Antibody Fv variants against the iron-sulfur cluster assembly protein CyaY

A glutamate on one strand of CyaY, an iron-sulfur cluster assembly protein from Gammaproteobacteria, faces a pair of arginines in the starting antibody. Around it, the site takes in a short loop, neighbouring strands and part of a helix. All structures and outcomes here are computed predictions, and none has been measured in a laboratory.

Target sequence: MSLSNSQFHDLVDTTQINLEDIIDNSDVDIDIENSAGILTLTFENQHQLILSRQEPLKQLWLADRTGGFHFDYDSSQTAWYCAGTEQTLGQMLSDILLAHTQHNFDLSSL

Starting Fv: VH: EVQLQQSGAELVRPGASVKLSCTASGFTYTSRYMHWVKQRPEQGLEWIGRIDLSDGSARYAPKFQDKATITADTSSNTAYLQLSSLTSEDTAVYYCTRGDWVGNNYFAYWGQGTTLTVSS VL: DIQMTQTTSSLSASLGDRVTISCRASQDIFIDLNWYQQKPDGTVKLLIYYASNLESGVPSRFSGSGSGTDYSLTISNLEQEDIATYFCQQTYTGIKTFGGGTKLEIK

Modelled complex:
């Protein structure tokens, strides 16, 4: 897959906006900060989840206290995909948010 | 509390098949995959493959594609490793292992190992 | 498959020493690298995940570092209980691979 820098940033921006909207429309108290293209979620226990981008690799990176995950955009699934876990971003975020908030989020649209 | 309990030691003849088991207790939402790892005597660890306990799909290292079959019974939280056409090269300790939900990429929990001896 | 190489298969050190075990990947694995300890009785334990994060319950004398293709595990102030074989593992791809292991002995 060969994305231009512009296409890559548009995909990441759209992903971050969609995630913000889903969280903002929920009753769950998660602090959201989007600064310089880096999205940071802060939970009640002060743990953070960071969604950042690596332009040279055309990768979206998700990181927290336990580790990090690298996603490539898979156009056939229309989703960010992590080869290591063999899961989409939406699948992984649903599990992560459930663990932090005990709330089930439908993140299949990411 | 996650605990992985493996079936007992096996002594089998060349050419036979064997099915090893691994039962998880304390299995949580965040730990979907069960992995199998082989260790031959005095040698290193080799990843065989994994099964997604949520849908039964399996993935294998190329070396084990024609040797191993990984299955599961989700009602009993048990994963199985079937090895076919056994040879002396299959003599090893076999481990099941899993990550937690966030670190499906790292193996935080290990079974005790099952010794398989293939002898004529 | 990504090849993981631990060039030192066996290492002898004295109690209290600082030891470093190296691991090299055949390509960039972007810090998707774990370290495991296998005791002589066969018990396997996760030490370090994502190159540098210490697993809960692991003594702070263990640390990991590296990036790209080159990674290391450091044990400061070596203790008798650290007699074990140490394996690196890449998890960047869906096919997992381990290094050959480094057996640590106390001399």
């Amino acid at each position: 897959m060969s994305l231009s820098n512009s296409q890559f940033h548009d995909l990441v921006d759209t992903t971050q906006i969609n995630l913000e909207d889903i969280i903002d429309n929920s009753d769950v108290d998660i602090d959201i900060e989007n600064s310089a293209g880096i999205l940071t979620l802060t939970f009640e226990n002060q743990h953070q989840l960071i969604l950042s981008r690596q332009e040279p690799l055309k990768q979206l990176w998700l990181a927290d206290r336990t580790g990090g995950f690298h996603f490539d955009y898979d156009s056939s699934q229309t989703a960010w995909y992590c080869a290591g876990t063999e899961q989409t971003l939406g699948q992984m975020l649903s599990d992560i948010l459930l663990a932090h908030t005990q709330h089930n989020f439908d993140l299949s649209s990411l | 509390e996650v605990q992985l309990q493996q079936s007992g030691a096996e002594l089998v003849r060349p050419g036979a098949s064997v099915k090893l088991s691994c039962t998880a207790s304390g299995f949580t939402y965040t730990s979907r995959y069960m992995h199998w790892v082989k260790q031959r005597p005095e040698q290193g660890l080799e990843w065989i493959g994994r099964i997604d306990l949520s849908d039964g799909s399996a993935r294998y290292a190329p070396k084990f594609q024609d040797k191993a079959t990984i299955t599961a019974d989700t009602s009993s939280n048990t994963a199985y490793l079937q090895l076919s056409s056994l040879t002396s090269e299959d003599t090893a300790v076999y481990y099941c292992t899993r990550g937690d939900w966030v670190g499906n990429n790292y193996f935080a929990y290990w079974g005790q190992g099952t010794t398989l001896t293939v002898s004529s | 498959d990504i090849q993981m190489t631990q060039t030192t298969s066996s290492l002898s050190a004295s109690l209290g020493d600082r030891v470093t075990i190296s691991c090299r990947a055949s390509q960039d694995i972007f810090i998707d690298l774990n370290w495991y300890q296998q005791k002589p009785d066969g018990t396997v334990k996760l030490l370090i995940y994502y190159a540098s994060n210490l697993e809960s319950g692991v003594p702070s004398r263990f640390s990991g570092s590296g990036s790209g293709t080159d990674y290391s595990l450091t044990i400061s102030n070596l203790e008798q209980e650290d007699i074990a074989t140490y394996f690196c593992q890449q998890t960047y791809t869906g096919i997992k691979t381990f290094g050959g292991g480094t057996k640590l002995e106390i001399k």

Numbering is sequential along each chain and follows no antibody scheme. Antibody residues are marked heavy or light, and unmarked residues belong to the target. At the start, heavy R50 and heavy R59 form salt bridges with E86, while heavy W101 lies against the helix at D95, I96 and A99. Light CDR-L3 hydrogen-bonds to the backbone of A83 and G84, and light D32 to H70. Each variant is compared with its parent, the best design up to that point.

Variant 1. Light F30->I/light Y49->F is predicted to enhance binding. In CDR-L1, the phenylalanine rests on L57 and makes a backbone hydrogen bond to H70, whereas the isoleucine sits against W61 and H70. At framework position light 49, the ring loses its hydroxyl and now only grazes T66. A compact, branched side chain may fit better between the two target rings, although the replacements cannot be credited separately. Both are carried forward.

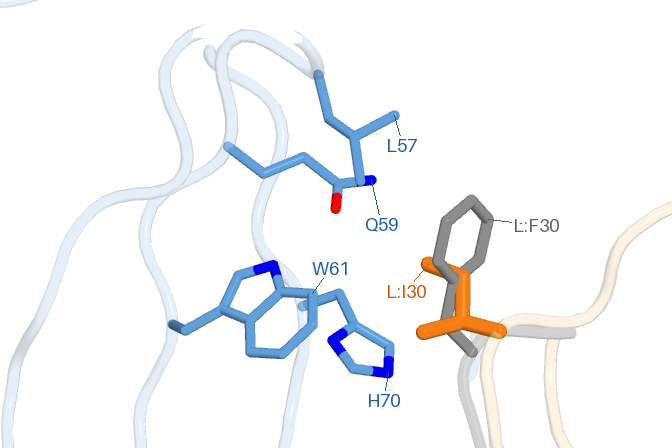
Light F30->I near L57, Q59, W61 and H70, with the old side chain gray, the new one orange and target residues blue. In every panel, a dashed line is a polar contact in that particular model; the text counts only contacts that most of the models share.

Variant 2. Heavy R50->Y/heavy G103->L is likely a poorer binder than the parent. The tyrosine in CDR-H2 offers E86 a neutral hydrogen bond in place of a salt bridge. The leucine in CDR-H3 reaches F69, which the glycine hardly meets, but heavy Y33 loses its bond to the T85 backbone, and contacts with Q87 and T66 lapse. The lost charge pairing may outweigh the added hydrophobic contact. The parent is kept.

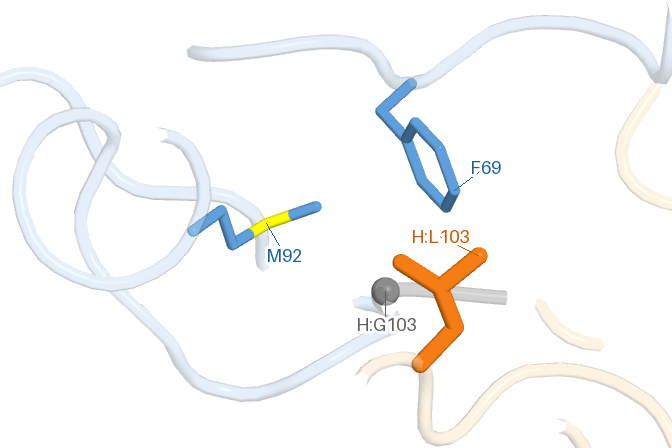
Heavy G103->L with target residues F69 and M92.

Variant 3. With heavy Y106->R/light T93->I, predicted binding goes down. The CDR-H3 tyrosine lies against T66, which the arginine only brushes. Light 93 stays at the margin of A83 and G84 with either side chain. Heavy W101 gains I96 and heavy N105 loses T85, but these shifts give no clear cause. Neither replacement is retained.

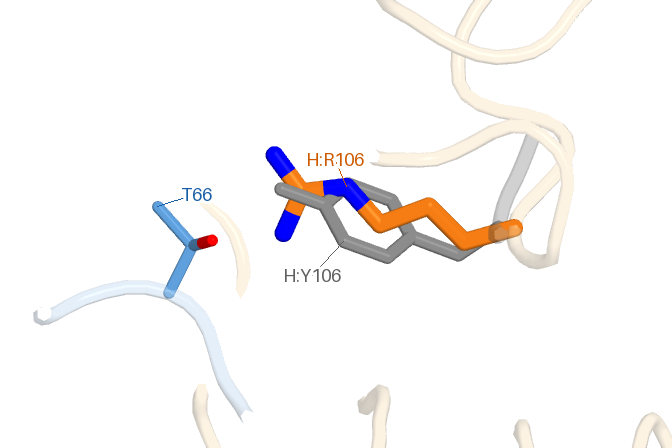
Heavy Y106->R beside target T66.

Variant 4. The prediction for light I30->S/light F49->Y is reduced binding. The small, polar serine gives up W61 and keeps only slight contact with H70. The restored tyrosine covers T66 and G67 more closely than the phenylalanine does, yet the pair falls short. This suggests that hydrophobic bulk at light 30 is useful, though its effect is not isolated. The parent stands.

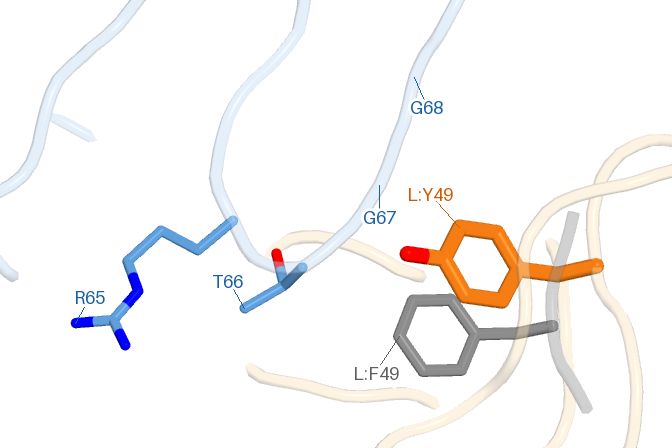
Light F49->Y against the target stretch R65, T66, G67 and G68.

Variant 5. Heavy N104->I/heavy N105->W is expected to bind far more poorly than the parent. The isoleucine settles against F69, which the asparagine only skims, and the tryptophan meets G84 and T85 as its predecessor does. Nearby, heavy W101 leaves T66 and heavy V102 leaves D95. Two bulky side chains in place of small polar ones may displace the rest of CDR-H3. Both are discarded.

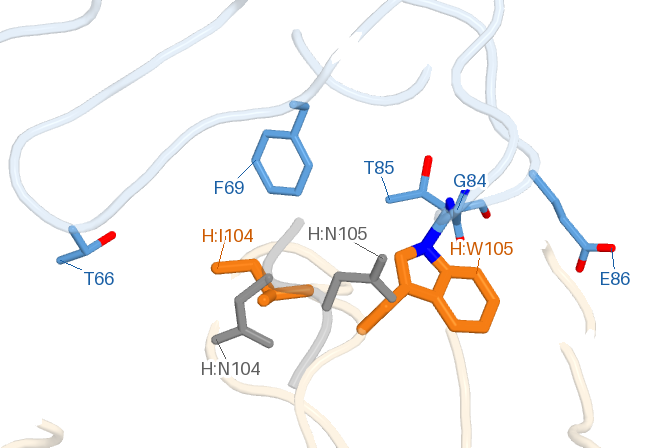
Heavy N104->I/heavy N105->W with T66, F69, G84, T85 and E86.

Variant 6. Under heavy R32->Y/heavy V102->L, modelled binding falls. In the parent, the CDR-H1 arginine lies along Q87 and forms a salt bridge with D95, while the tyrosine finds no stable partner. The leucine keeps the valine's contact with I96 but not with D95, and heavy W101 loses T66. Both replacements loosen the hold on the helix, a plausible cause, and the parent remains.

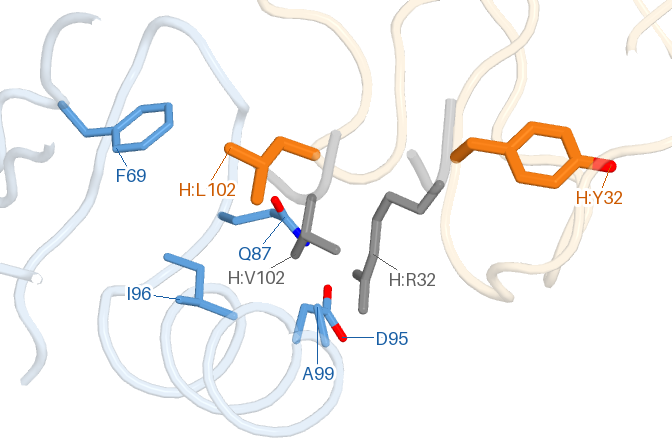
Heavy R32->Y/heavy V102->L with F69, Q87, D95, I96 and A99.

Variant 7. Heavy Y33->F/heavy G103->V enhances predicted binding. In CDR-H1, a hydrogen bond to the T85 backbone gives way to nonpolar contact with the same residue. The valine fills space that the glycine leaves open, touching F69, M92 and I96. It plausibly suits this hydrophobic patch between strand and helix, where the leucine of variant 2 engages only F69, but the accompanying replacements differ. This variant becomes the parent.

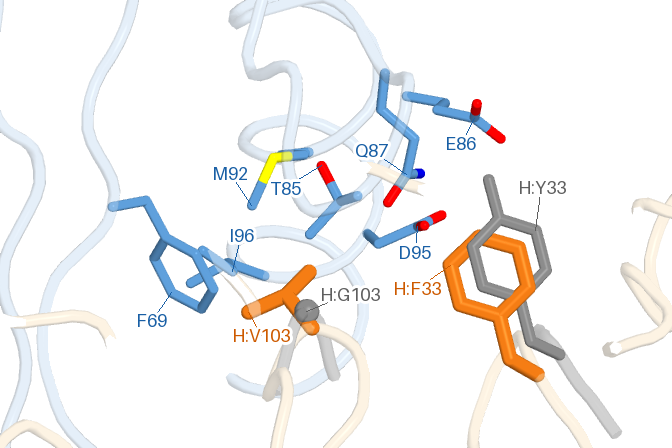
Heavy Y33->F/heavy G103->V among F69, T85, E86, Q87, M92, D95 and I96.

Variant 8. Heavy Y29->I/heavy V102->Q is likely a weaker binder than the parent, by prediction. The CDR-H1 tyrosine has only a marginal contact with A99, and the isoleucine has none that persists. The valine fits against D95, I96 and A99, whereas the glutamine merely skirts them. A flexible, polar side chain probably suits this helix surface less well. Light Y92 gains a hydrogen bond to Q59, but the heavy R32 salt bridge with D95 disappears. The pair is dropped.

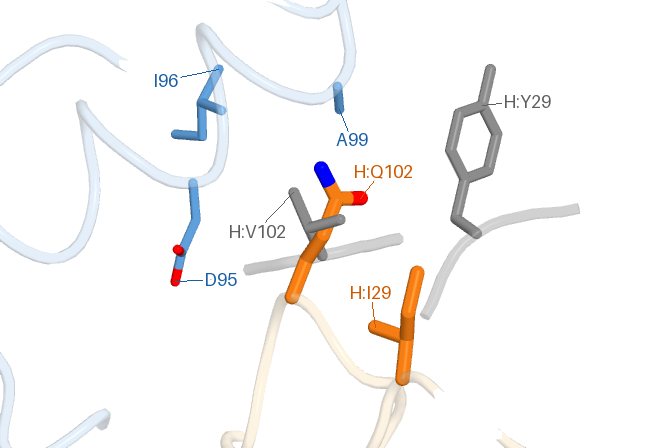
Heavy Y29->I/heavy V102->Q beside helix residues D95, I96 and A99.

Variant 9. With heavy R59->F/heavy Y106->S, computed binding drops sharply. The CDR-H2 arginine both lies along E86 and pairs with its charge, while the phenylalanine scarcely reaches it. The serine does not hold T66, and heavy W101 loses a hydrogen bond to D64. Taking a positive partner away from E86 is a reasonable explanation, although the serine may contribute. The parent is unchanged.

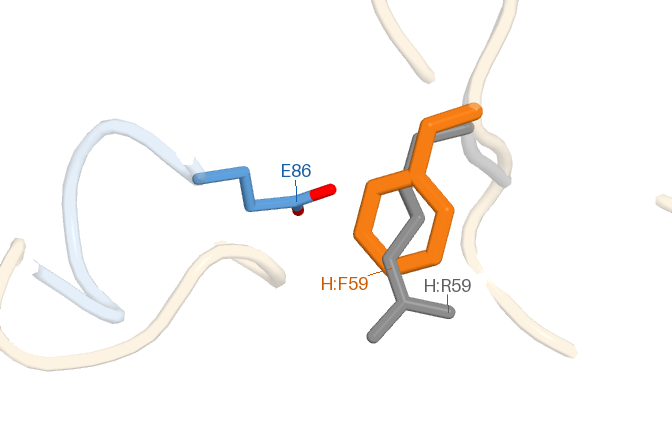
Heavy R59->F next to target E86.

Variant 10. Heavy R50->Q/heavy V102->I is predicted to reduce binding greatly. The complex cannot be placed with confidence, so the new contacts are unknown. Glutamine lacks the charge that the arginine presents to E86, and isoleucine adds a carbon where the valine already meets D95, I96 and A99. Either change could be responsible, and neither is kept.

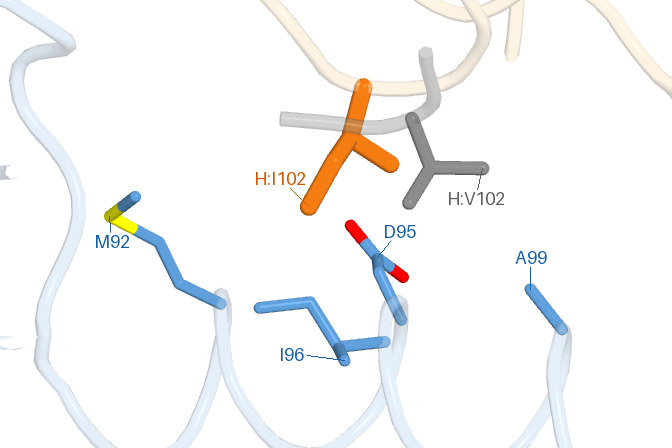
Heavy V102->I, laid onto the parent's pose, with M92, D95, I96 and A99.

Variant 11. Heavy Y106->G/light T91->L is expected to be a much poorer binder than the parent. The glycine gives up the tyrosine's contact with T66, and light 91 in CDR-L3 stays peripheral to G84. Light Y50 gains F69 and light N53 bonds to the T66 backbone, while heavy R32 loses its salt bridge with D95. These mixed changes do not account for so large a decline. The parent is retained.

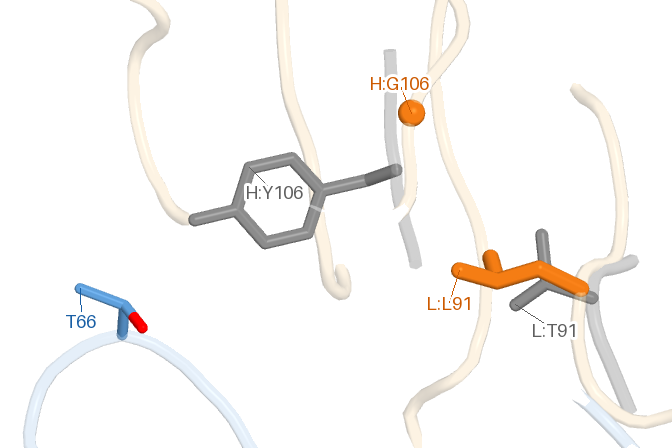
Heavy Y106->G/light T91->L with target T66.

Variant 12. For heavy R50->Y/heavy N104->R, predicted binding goes down steeply. The new arginine forms a salt bridge with D64 and a hydrogen bond to T66, but heavy W101 loses its contacts with those same residues. The tyrosine again leaves only a hydrogen bond to E86. The arginine may simply take over its neighbour's partners, without making up for the charge removed at heavy 50. Both are set aside.

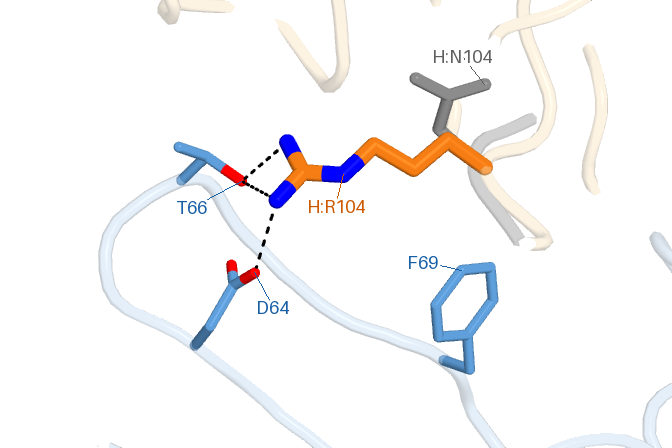
Heavy N104->R with D64, T66 and F69.

Variant 13. Light D32->N/light G94->L strongly reduces modelled binding. The asparagine preserves the CDR-L1 hydrogen bond to H70 but removes the charge. The leucine preserves the backbone bond to A83 and extends to E86, where heavy R59 loses its close packing. Crowding of the glutamate, or a need for glycine's backbone freedom in CDR-L3, could explain the result, as could the neutral partner for H70. The parent stays.

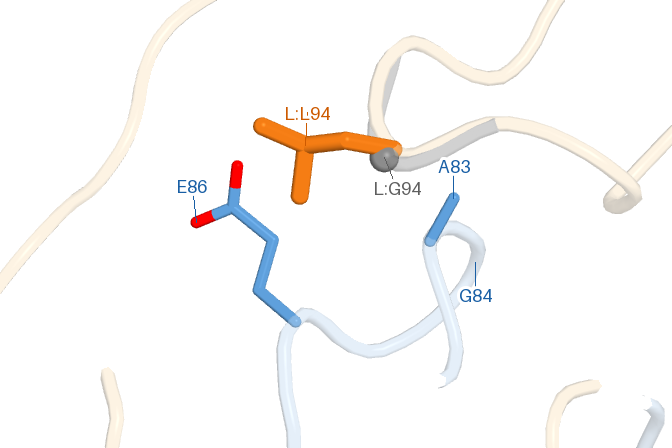
Light G94->L with A83, G84 and E86.

Variant 14. Light D32->E/light K96->R is predicted to bind far less well than the parent. No reliable arrangement of the complex emerges. In the parent, the aspartate hydrogen-bonds to H70 and the CDR-L3 lysine to the G84 backbone. Both replacements conserve charge but lengthen the side chain, which suggests that at least one position depends on exact reach. Neither goes forward.

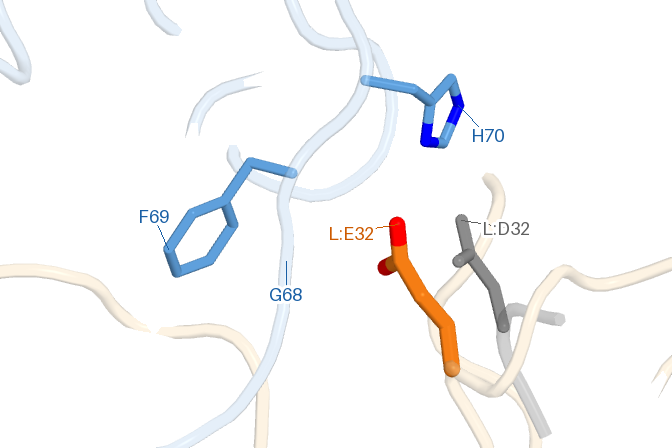
Light D32->E near G68, F69 and H70.

Variant 15. With heavy V102->M/heavy N105->H, expected binding declines. The methionine retains I96 but loses D95 and A99. The histidine broadens the asparagine's contact with T85 to include F69 and G84, while the heavy R32 salt bridge with D95 lapses. A longer side chain at heavy 102 again appears to cover the helix less well than valine. The parent is kept.

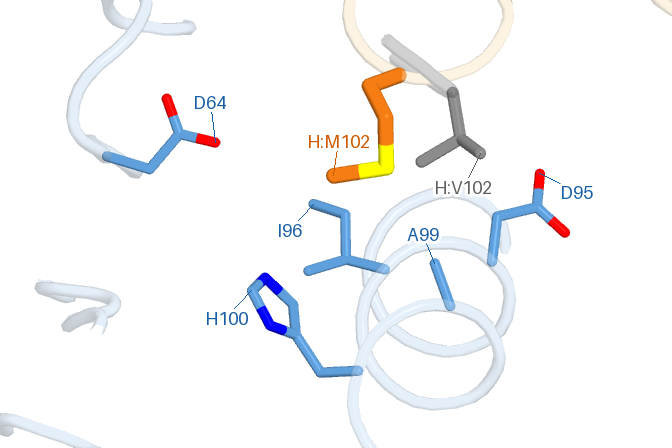
Heavy V102->M with target residues D64, D95, I96, A99 and H100.

Variant 16. Heavy D100->G/heavy Y106->K is predicted to enhance binding. Neither new CDR-H3 residue holds a lasting target contact, and the tyrosine's contact with T66 is lost. Heavy W101, however, gains D95 and L98, and heavy F33 moves from T85 to E86. The heavy R32 salt bridge and the close packing of heavy R59 are lost here too, so neither appears essential. The effect is probably indirect, with the glycine perhaps letting the adjacent tryptophan settle on the helix. Added positive charge may also suit this acidic target, although arginine at heavy 106 brings no gain in variant 3. Both replacements are carried forward.

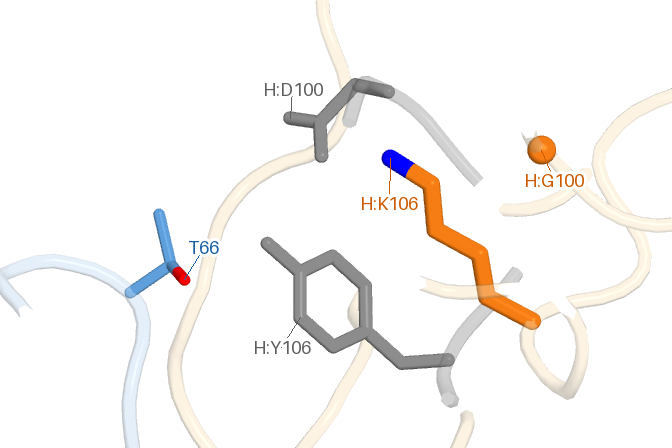
Heavy D100->G/heavy Y106->K with target T66.

Variant 17. Heavy V102->L/light G94->L is likely, on prediction, a far poorer binder than the parent. The heavy-chain leucine exchanges D95 for A99 while keeping I96. The light-chain leucine again reaches E86, this time losing the backbone bond to A83. Light Y50 gains G67 and G68, but heavy W101 leaves L98, and heavy N104 and heavy N105 lose their hydrogen bonds to Q87 and the G84 backbone. The added bulk seems to unsettle both CDR3 loops, and the parent stands.

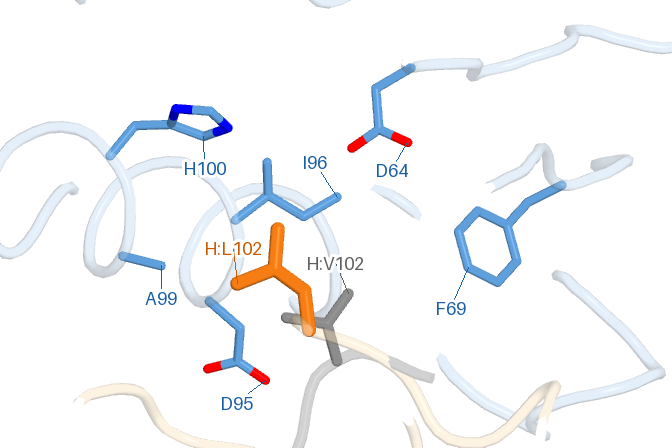
Heavy V102->L with target residues D64, F69, D95, I96, A99 and H100.

The best design overall is variant 16, which combines light F30->I/light Y49->F with heavy Y33->F/heavy D100->G/heavy G103->V/heavy Y106->K. It is predicted to bind far better than the starting Fv, and its interface is modelled with confidence.

Final Fv: VH: EVQLQQSGAELVRPGASVKLSCTASGFTYTSRFMHWVKQRPEQGLEWIGRIDLSDGSARYAPKFQDKATITADTSSNTAYLQLSSLTSEDTAVYYCTRGGWVVNNKFAYWGQGTTLTVSS VL: DIQMTQTTSSLSASLGDRVTISCRASQDIIIDLNWYQQKPDGTVKLLIFYASNLESGVPSRFSGSGSGTDYSLTISNLEQEDIATYFCQQTYTGIKTFGGGTKLEIK

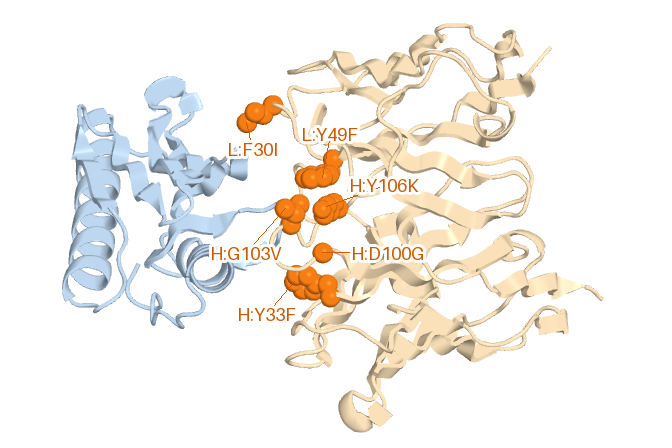
The whole final complex, with the target pale blue, the binder pale orange and side chains that differ from the start as orange spheres.

Because every variant changes two positions, the preferences of this target are inferences. The predictions favor arginines at heavy 50 and heavy 59 to pair with E86, with heavy F33 alongside. On the helix and the adjoining F69, they favor heavy W101 followed by compact valines at heavy 102 and heavy 103. The backbone from A83 to T85 is best served by hydrogen bonds from heavy N104, heavy N105, light Y92, light G94 and light K96. Near W61 and H70, the preferred partners are a branched hydrophobic residue at light 30 and a short aspartate at light 32, while light F49 and light N53 meet T66. Glycine at heavy 100 and lysine at heavy 106 are favored as a pair without steady contacts of their own, and other replacements at heavy 106 appear only in poorer variants.

The predictions argue against neutral replacements for the arginines facing E86, longer or polar side chains at heavy 102, and added bulk at heavy 104, heavy 105 or light 94. They also disfavor lengthening light D32 and light K96 together, even with their charges preserved.